A phenylalanine projects from a helix of the target, S-ribosylhomocysteine lyase from Streptococcus mutans serotype c, and a 92-residue minibinder gathers side chains around its ring.

Target sequence: MTKEVTVESFELDHIAVKAPYVRLISEEFGPKGDLITNFDIRLVQPNEDSIPTAGLHTIEHLLAKLIRQRIDGMIDCSPFGCRTGFHLIMWGKHTTTQIATVIKASLEEIANTISWKDVPGTTIESCGNYKDHSLFSAKEWAKLILKQGISDDPFERHLV

Starting binder: SRERRRRILRALEKVGEVFADEPNLAAHIYAHLYTLLFSPESERERASRYAKEDVENYLAQSSPELKERFRRFLREHLPDEDEDFDFDFDRR

Predicted structure:
């Protein structure tokens, strides 16, 4: 007997969206009532491009720090396997406008301010693939994403 | 200069061969040399600095043998006493 399942990400029309954007995936309550919100942080247009692994990896490490510095409740920010964005999982209620504003500010810091000393977890002890990092790539992609603008809506360009 | 540019072009052609066993390092060196040759003038200094820092960070955690291979690559292919090729990867 096979259990029927639905995966939210597979129901999104990836042709219809206009990246970069922040999209609310779900709001879920745990068994003790705590709220978890899940966001789609889509940085590049699906099926048109993808961030190379070294740049994506460095952005991941930077967002882990930069988001936490700007907003409480971050649980995790993990890249999509297709390398077009990240899942951001949060405790509590947050709006897409709030999250998009935080992502914009974080990418601005990556593009304009961050140096290698600011990138956490780049050693053999602290990273599973320490050789696969590029701050150059992270900065170039951050610049490109910021030039396009970050929307708080996946279908209509409402730039923050 | 014209001679500087010619040397960078020749170095760029050799990166993949010299560092075939180190694809991430090869990519970093390539990005640095490429930005020096082809990035728009208004962006070149910034872009090449960050590409240079990628090389430095990678080599800081690499074996002495790989560091020496890179120093040999610099001596053989790139101008002496050029800030763009004055890498610092021994402080870590």
């Amino acid at each position: 007997m096979t259990k029927e399942v639905t995966v939210e990400s597979f129901e999104l029309d990836h042709i219809a969206v206009k990246a970069p954007y922040v999209r609310l995936i779900s709001e879920e309550f745990g068994p003790k009532g705590d709220l978890i919100t899940n966001f789609d942080i889509r940085l590049v247009q699906p099926n048109e491009d993808s961030i190379p692994t070294a740049g994506l990896h460095t952005i991941e490490h930077l967002l882990a720090k930069l988001i936490r510095q700007r907003i409480d409740g971050m649980i995790d920010c993990s890249p999509f396997g297709c390398r077009t964005g990240f899942h951001l999982i949060m405790w509590g209620k947050h709006t897409t406008t709030q999250i998009a504003t935080v992502i914009k500010a974080s990418l601005e810091e990556i593009a304009n301010t961050i140096s290698w000393k600011d990138v956490p977890g780049t050693t053999i002890e602290s990273c599973g693939n320490y050789k696969d990092h590029s701050l150059f790539s992270a900065k170039e992609w951050a610049k490109l994403i910021l030039k396009q603008g970050i929307s708080d809506d996946p279908f209509e360009r409402h730039l923050v | 200069s014209r001679e500087r540019r010619r040397r960078i072009l020749r170095a760029l052609e050799k990166v993949g061969e010299v560092f075939a066993d180190e694809p991430n390092l090869a990519a970093h060196i390539y990005a640095h040399l490429y930005t020096l040759l082809f990035s728009p003038e208004s962006e070149r200094e910034r872009a090449s600095r960050y590409a240079k820092e990628d090389v430095e960070n990678y080599l800081a955690q690499s074996s002495p043998e790989l560091k020496e291979r890179f120093r040999r690559f610099l001596r053989e292919h790139l101008p002496d006493e050029d800030e763009d090729f004055d890498f610092d990867f021994d402080r870590r």

That ring is Phe136, and the site also takes in the target's Trp116 and loop residues such as Thr122, Tyr130 and Lys131. The binder meets them mainly through helices 2 and 3. Every structure and outcome here is computed, and none has been measured. Each trial makes one mutation in the current lead, initially the starting binder, and is judged against it.

## Trial 1: A47V

Ala47, on binder helix 3, only grazes the target's Phe136. The calculation favors A47V, which becomes the current lead. Val47 rests against the ring, and its extra methyl groups probably fill spare room there, outweighing the loss of a hydrogen bond from the binder's Glu53 backbone to target Trp116.

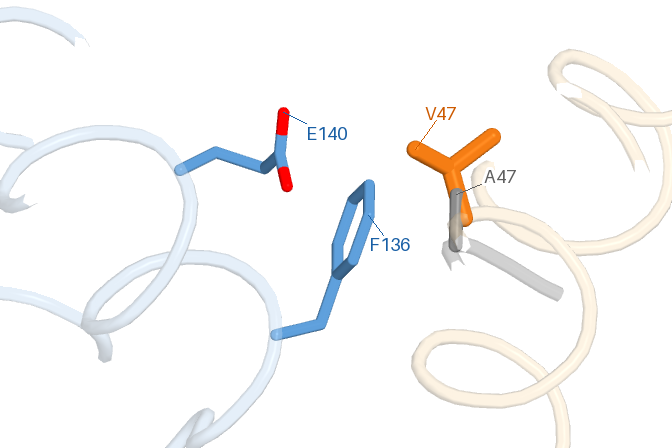
A47V, with the old side chain in gray, the new one in orange, and target Phe136 and Glu140 in blue. The close-ups each come from a single predicted structure, whose polar contacts are dashed; the text follows the consensus of the predictions, so the two can differ.

## Trial 2: A20P

A20P changes a binder loop alanine that has no lasting contact with the target. The result is slightly superior by the score and is carried forward. Pro20 makes no lasting contact either, so any benefit may come from stiffening the loop.

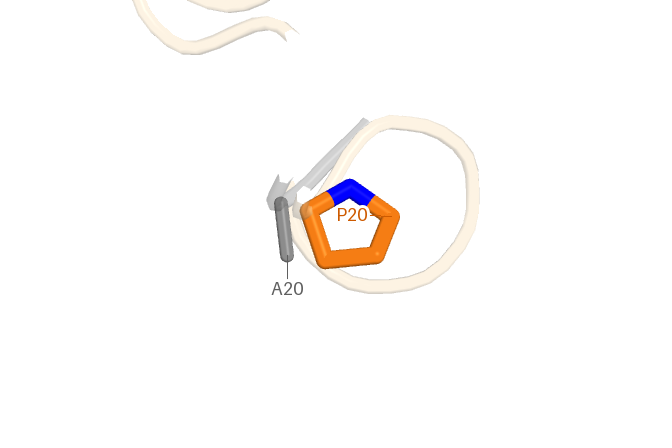
A20P, with no target residue near enough to draw.

## Trial 3: Y58D

Tyr58 on helix 3 lies against the target's Lys131. Y58D is disfavored by the calculation and set aside. Despite its opposite charge, Asp58 hardly reaches the lysine, and binder Ala31 loses contact with target Phe136. A broad ring seems to serve better here than a short acid.

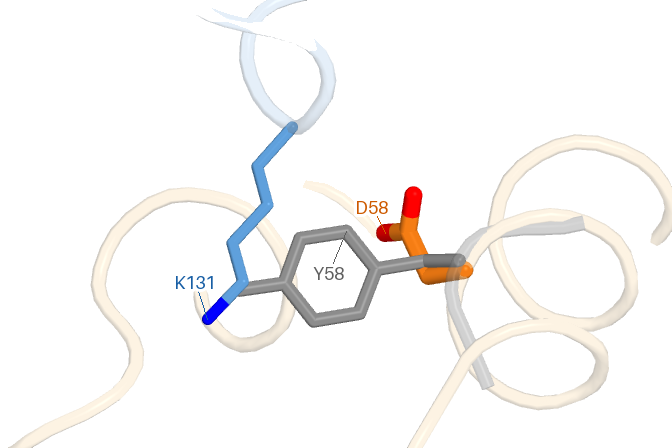
Y58D beside target Lys131.

## Trial 4: E53V

E53V replaces a helix 3 glutamate that now just brushes target Trp116. By the score it is far inferior, and the current lead stands. The binder can no longer be placed reliably on the target. So light a contact does not explain this, though valine's lower helix propensity may contribute.

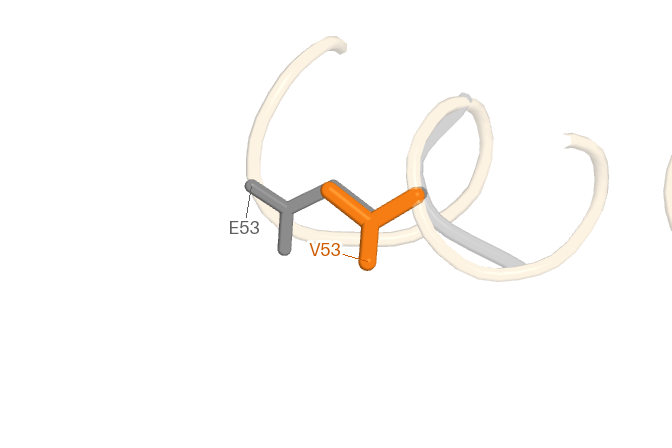
E53V, with the old binder overlaid on the new pose and no target residue in drawing range.

## Trial 5: N57P

Asn57, also on helix 3, leans on target Trp116. The calculation strongly disfavors N57P, and it is dropped. No dependable pose emerges, plausibly because proline lacks a backbone NH and distorts the helix where it meets the tryptophan.

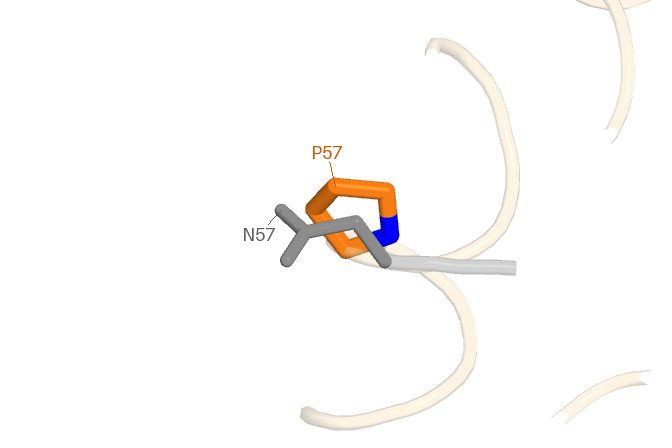
N57P, with the old binder superimposed on the new pose and no target residue close enough to show.

## Trial 6: R46N

Arg46 on helix 3 forms a salt bridge with target Glu140 but sits near the like charge of target Lys143. R46N leaves the score about level, so the current lead keeps arginine. Asn46 has no persistent target contact. Elsewhere, binder Asn24 gains a hydrogen bond to target Asp132, while binder Glu43 loses its salt bridge to Lys143. Gains and losses may roughly cancel.

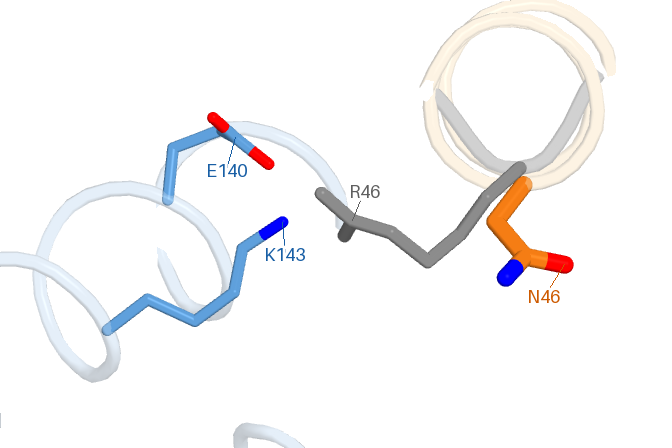
R46N with target Glu140 and Lys143.

## Trial 7: N24I

N24I alters a helix 2 asparagine in light contact with the target's Lys131 and Asp132. It proves inferior by the score and is not kept. Ile24 sits more closely against both residues, but covering charged loop residues with a nonpolar group may cost more than the packing returns.

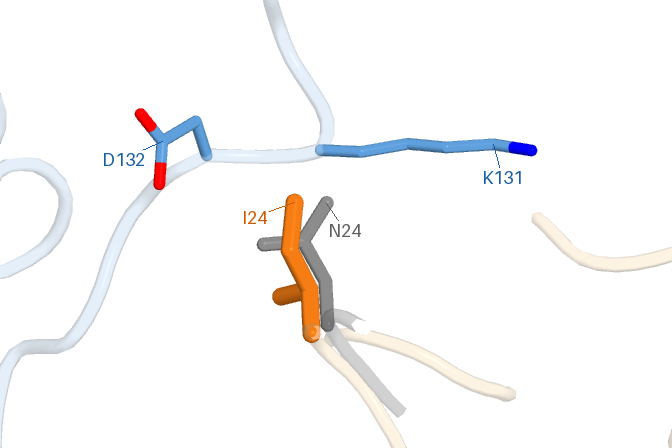
N24I next to target Lys131 and Asp132.

## Trial 8: Q61I

Gln61 on helix 3 hydrogen-bonds to the backbone of target Thr122 and rests on target Tyr130. Q61I is heavily disfavored by the calculation, leaving the current lead in place. The binder's position becomes uncertain. Isoleucine's side chain cannot make that hydrogen bond, which suggests that the glutamine amide helps fasten the helix to the target loop.

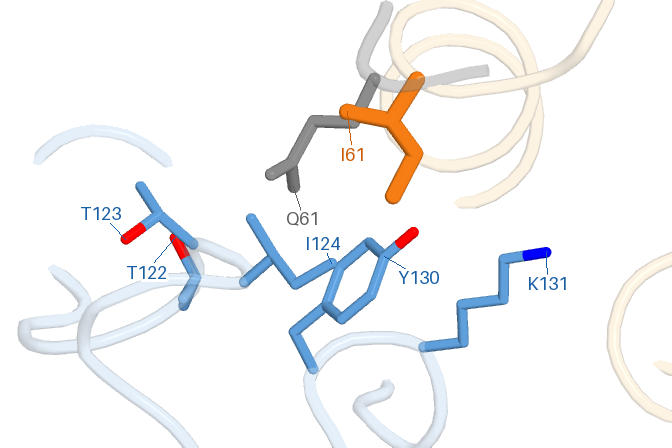
Q61I with target Thr122, Thr123, Ile124, Tyr130 and Lys131.

## Trial 9: V47Y

V47Y enlarges the helix 3 valine that touches target Phe136. The variant is inferior by the score, so valine stays. Tyr47 keeps the ring contact and both touches and hydrogen-bonds to target Glu140, but binder Ala31 parts from Phe136. With alanine apparently too small, tyrosine may be bulky enough to disturb neighboring packing.

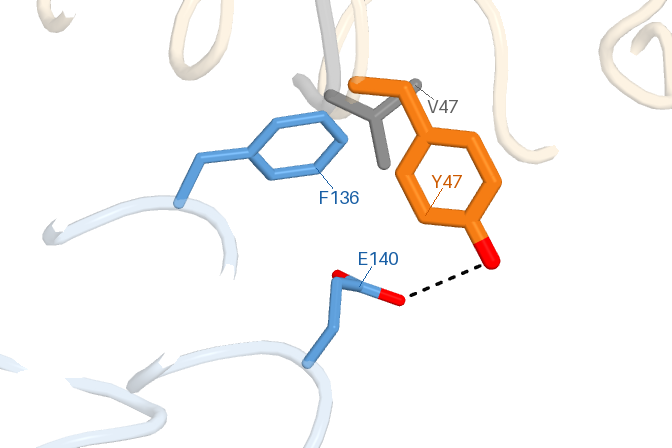
V47Y alongside target Phe136 and Glu140.

## Trial 10: Y50F

Tyr50 on helix 3 lies against the target's Phe136 and Lys139, and Y50F removes only its hydroxyl. The calculation disfavors the mutation, which is discarded. Phe50 retains both contacts, although binder Val47 comes away from Phe136. A polar tip may matter at this position, even though no hydrogen bond to the target accounts for it.

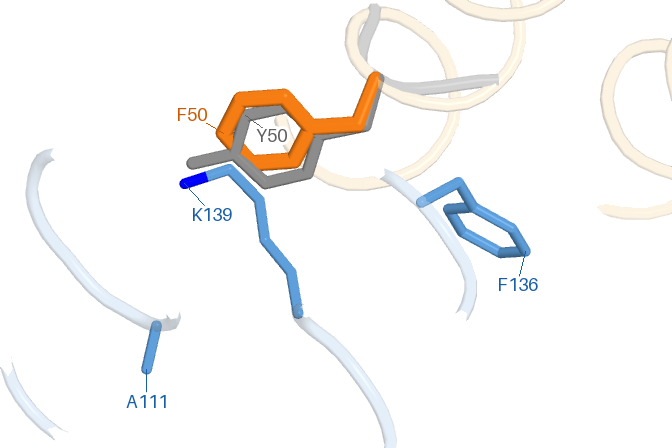
Y50F with target Ala111, Phe136 and Lys139.

## Trial 11: D54S

Asp54 on helix 3 hydrogen-bonds to target Trp116 and Ser134 and to the backbone of Leu135 and Phe136, while nestling against Ser134 and Phe136. D54S is far inferior by the score and goes no further. The prediction finds no convincing placement for the binder. Serine is probably too short, and has too few acceptor atoms, to replace a carboxylate at the start of a target helix, where backbone NH groups need partners.

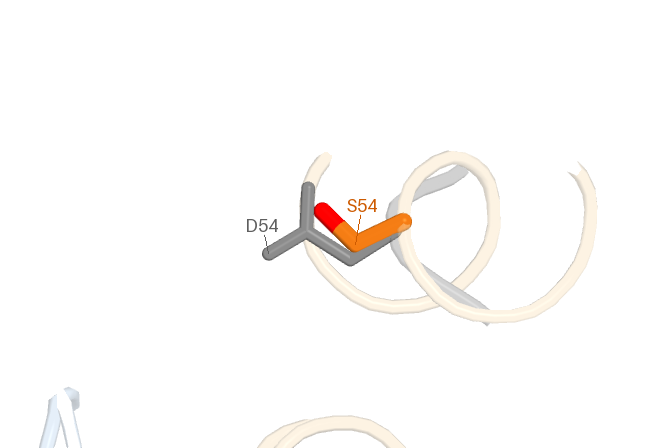
D54S, with the old binder laid over the new pose and no target residue near enough to include.

## Trial 12: N57H

N57H puts an imidazole in place of the helix 3 amide that meets target Trp116. This mutation is favored by the calculation and joins the current lead. His57 also lies against the tryptophan. Its flat ring may match the indole better while preserving asparagine's ability to hydrogen-bond.

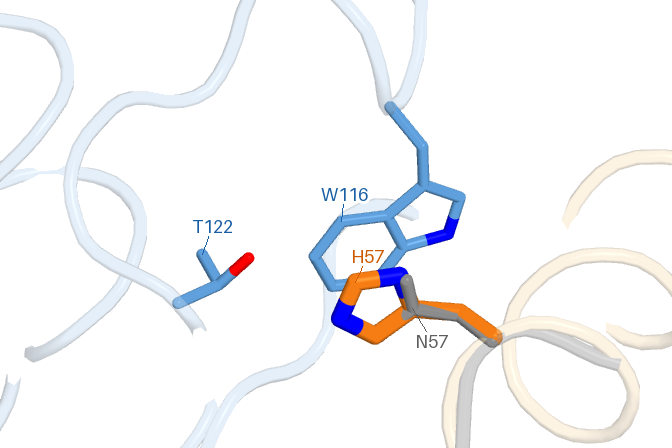
N57H near target Trp116 and Thr122.

## Trial 13: H57M

H57M exchanges that histidine, seated on target Trp116, for a flexible nonpolar chain. The calculation disfavors it by a wide margin, and histidine remains. The model gives no trustworthy pose. Since asparagine and histidine both support one, the position seems to call for a planar, polar group.

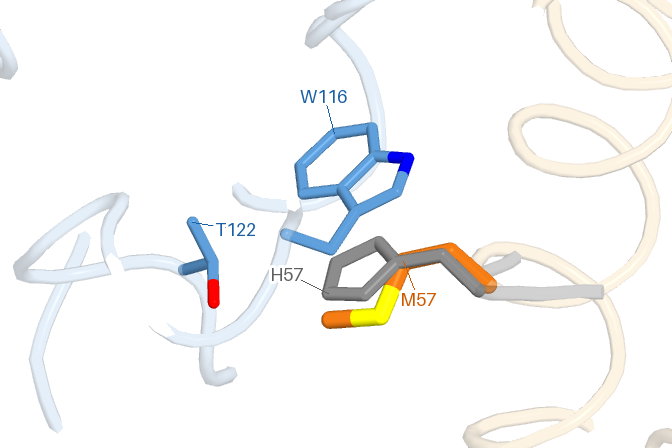
H57M with target Trp116 and Thr122.

## Trial 14: T35K

Thr35 on helix 2 contacts target Phe136. T35K comes out inferior by the score and is left behind. Lys35 still meets the ring, but binder Ala31 no longer does, and the binder's Glu53 backbone loses its hydrogen bond to target Trp116, which had returned in the current lead. A long, charged side chain may unsettle the fit around Phe136.

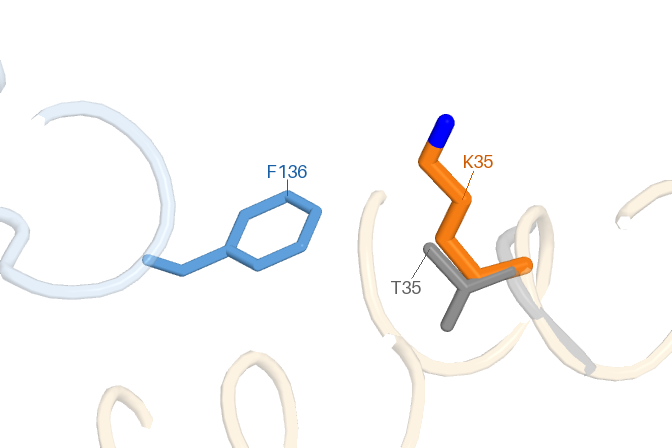
T35K beside target Phe136.

## Trial 15: Y50Q

Y50Q revisits the helix 3 tyrosine that spans target Phe136 and Lys139. Superior by the score, this variant becomes the current lead. Gln50 keeps only the Phe136 contact, binder Thr35 eases off that ring, and binder Glu43 loses its salt bridge to target Lys143. The contacts do not explain the gain. Taken with Y50F, it suggests that a polar end matters more here than an aromatic ring.

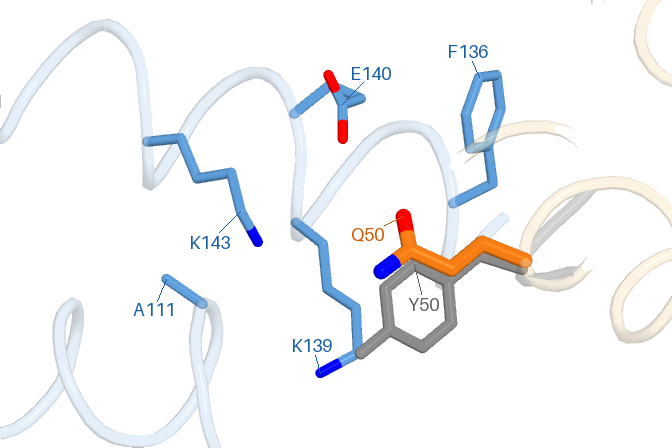
Y50Q with target Ala111, Phe136, Lys139, Glu140 and Lys143.

## Trial 16: T35V

Thr35 on helix 2 now only skims target Phe136, and T35V trades its hydroxyl for a methyl. The calculation has no clear preference, so threonine is retained. Val35 is just as marginal a contact, while binder Arg46 stops resting on target Lys143 and binder His57 loses a hydrogen bond to target Thr122. A side chain of similar size appears to be tolerated here.

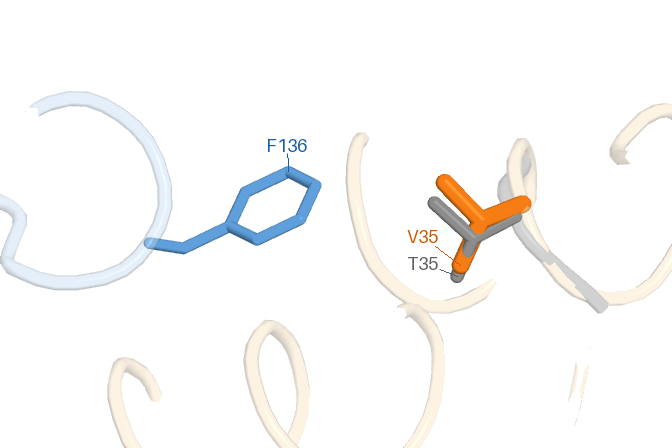
T35V next to target Phe136.

## The resulting design

The best design is the one from trial 15, carrying A20P, A47V, Y50Q and N57H. It is far superior to the starting binder by the score, and its interface is predicted with confidence.

Final binder: SRERRRRILRALEKVGEVFPDEPNLAAHIYAHLYTLLFSPESERERVSRQAKEDVEHYLAQSSPELKERFRRFLREHLPDEDEDFDFDFDRR

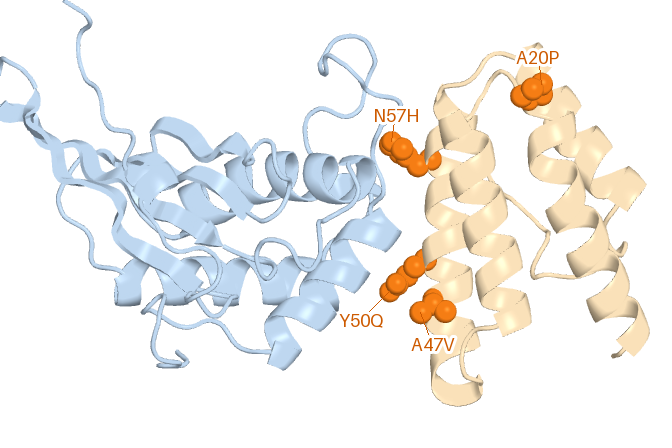
The whole final complex, with the target in pale blue, the binder in pale orange and the side chains that differ from the start as orange spheres.

## What this target wants

The predictions favor an interface carried by binder helix 3, with polar anchors left intact. Asp54 supplies a carboxylate to target Trp116, Ser134 and the backbone of Leu135 and Phe136, and Gln61 reaches the backbone of target Thr122. Position 57 does best with a flat, polar side chain, with histidine lying on Trp116 and, in the final model, hydrogen-bonding to Thr122.

Around target Phe136, the calculation prefers modest side chains: valine at binder position 47 and polar-tipped glutamine at 50, beside the unchanged Ala51. Target Lys131 is met by the binder's Tyr58 ring, polar Asn24 and a salt bridge from Glu22, which is untested. Proline in the binder loop at 20 helps slightly, while Val35 and Asn46 make little difference.

The predictions argue most strongly against serine at 54, isoleucine at 61, proline or methionine at 57, and valine at 53. They also disfavor tyrosine at 47, lysine at 35, phenylalanine at 50, aspartate at 58 and isoleucine at 24. Added contact alone is a poor guide, and the favored designs pair compact packing around Phe136 with preserved hydrogen bonds to the target's backbone.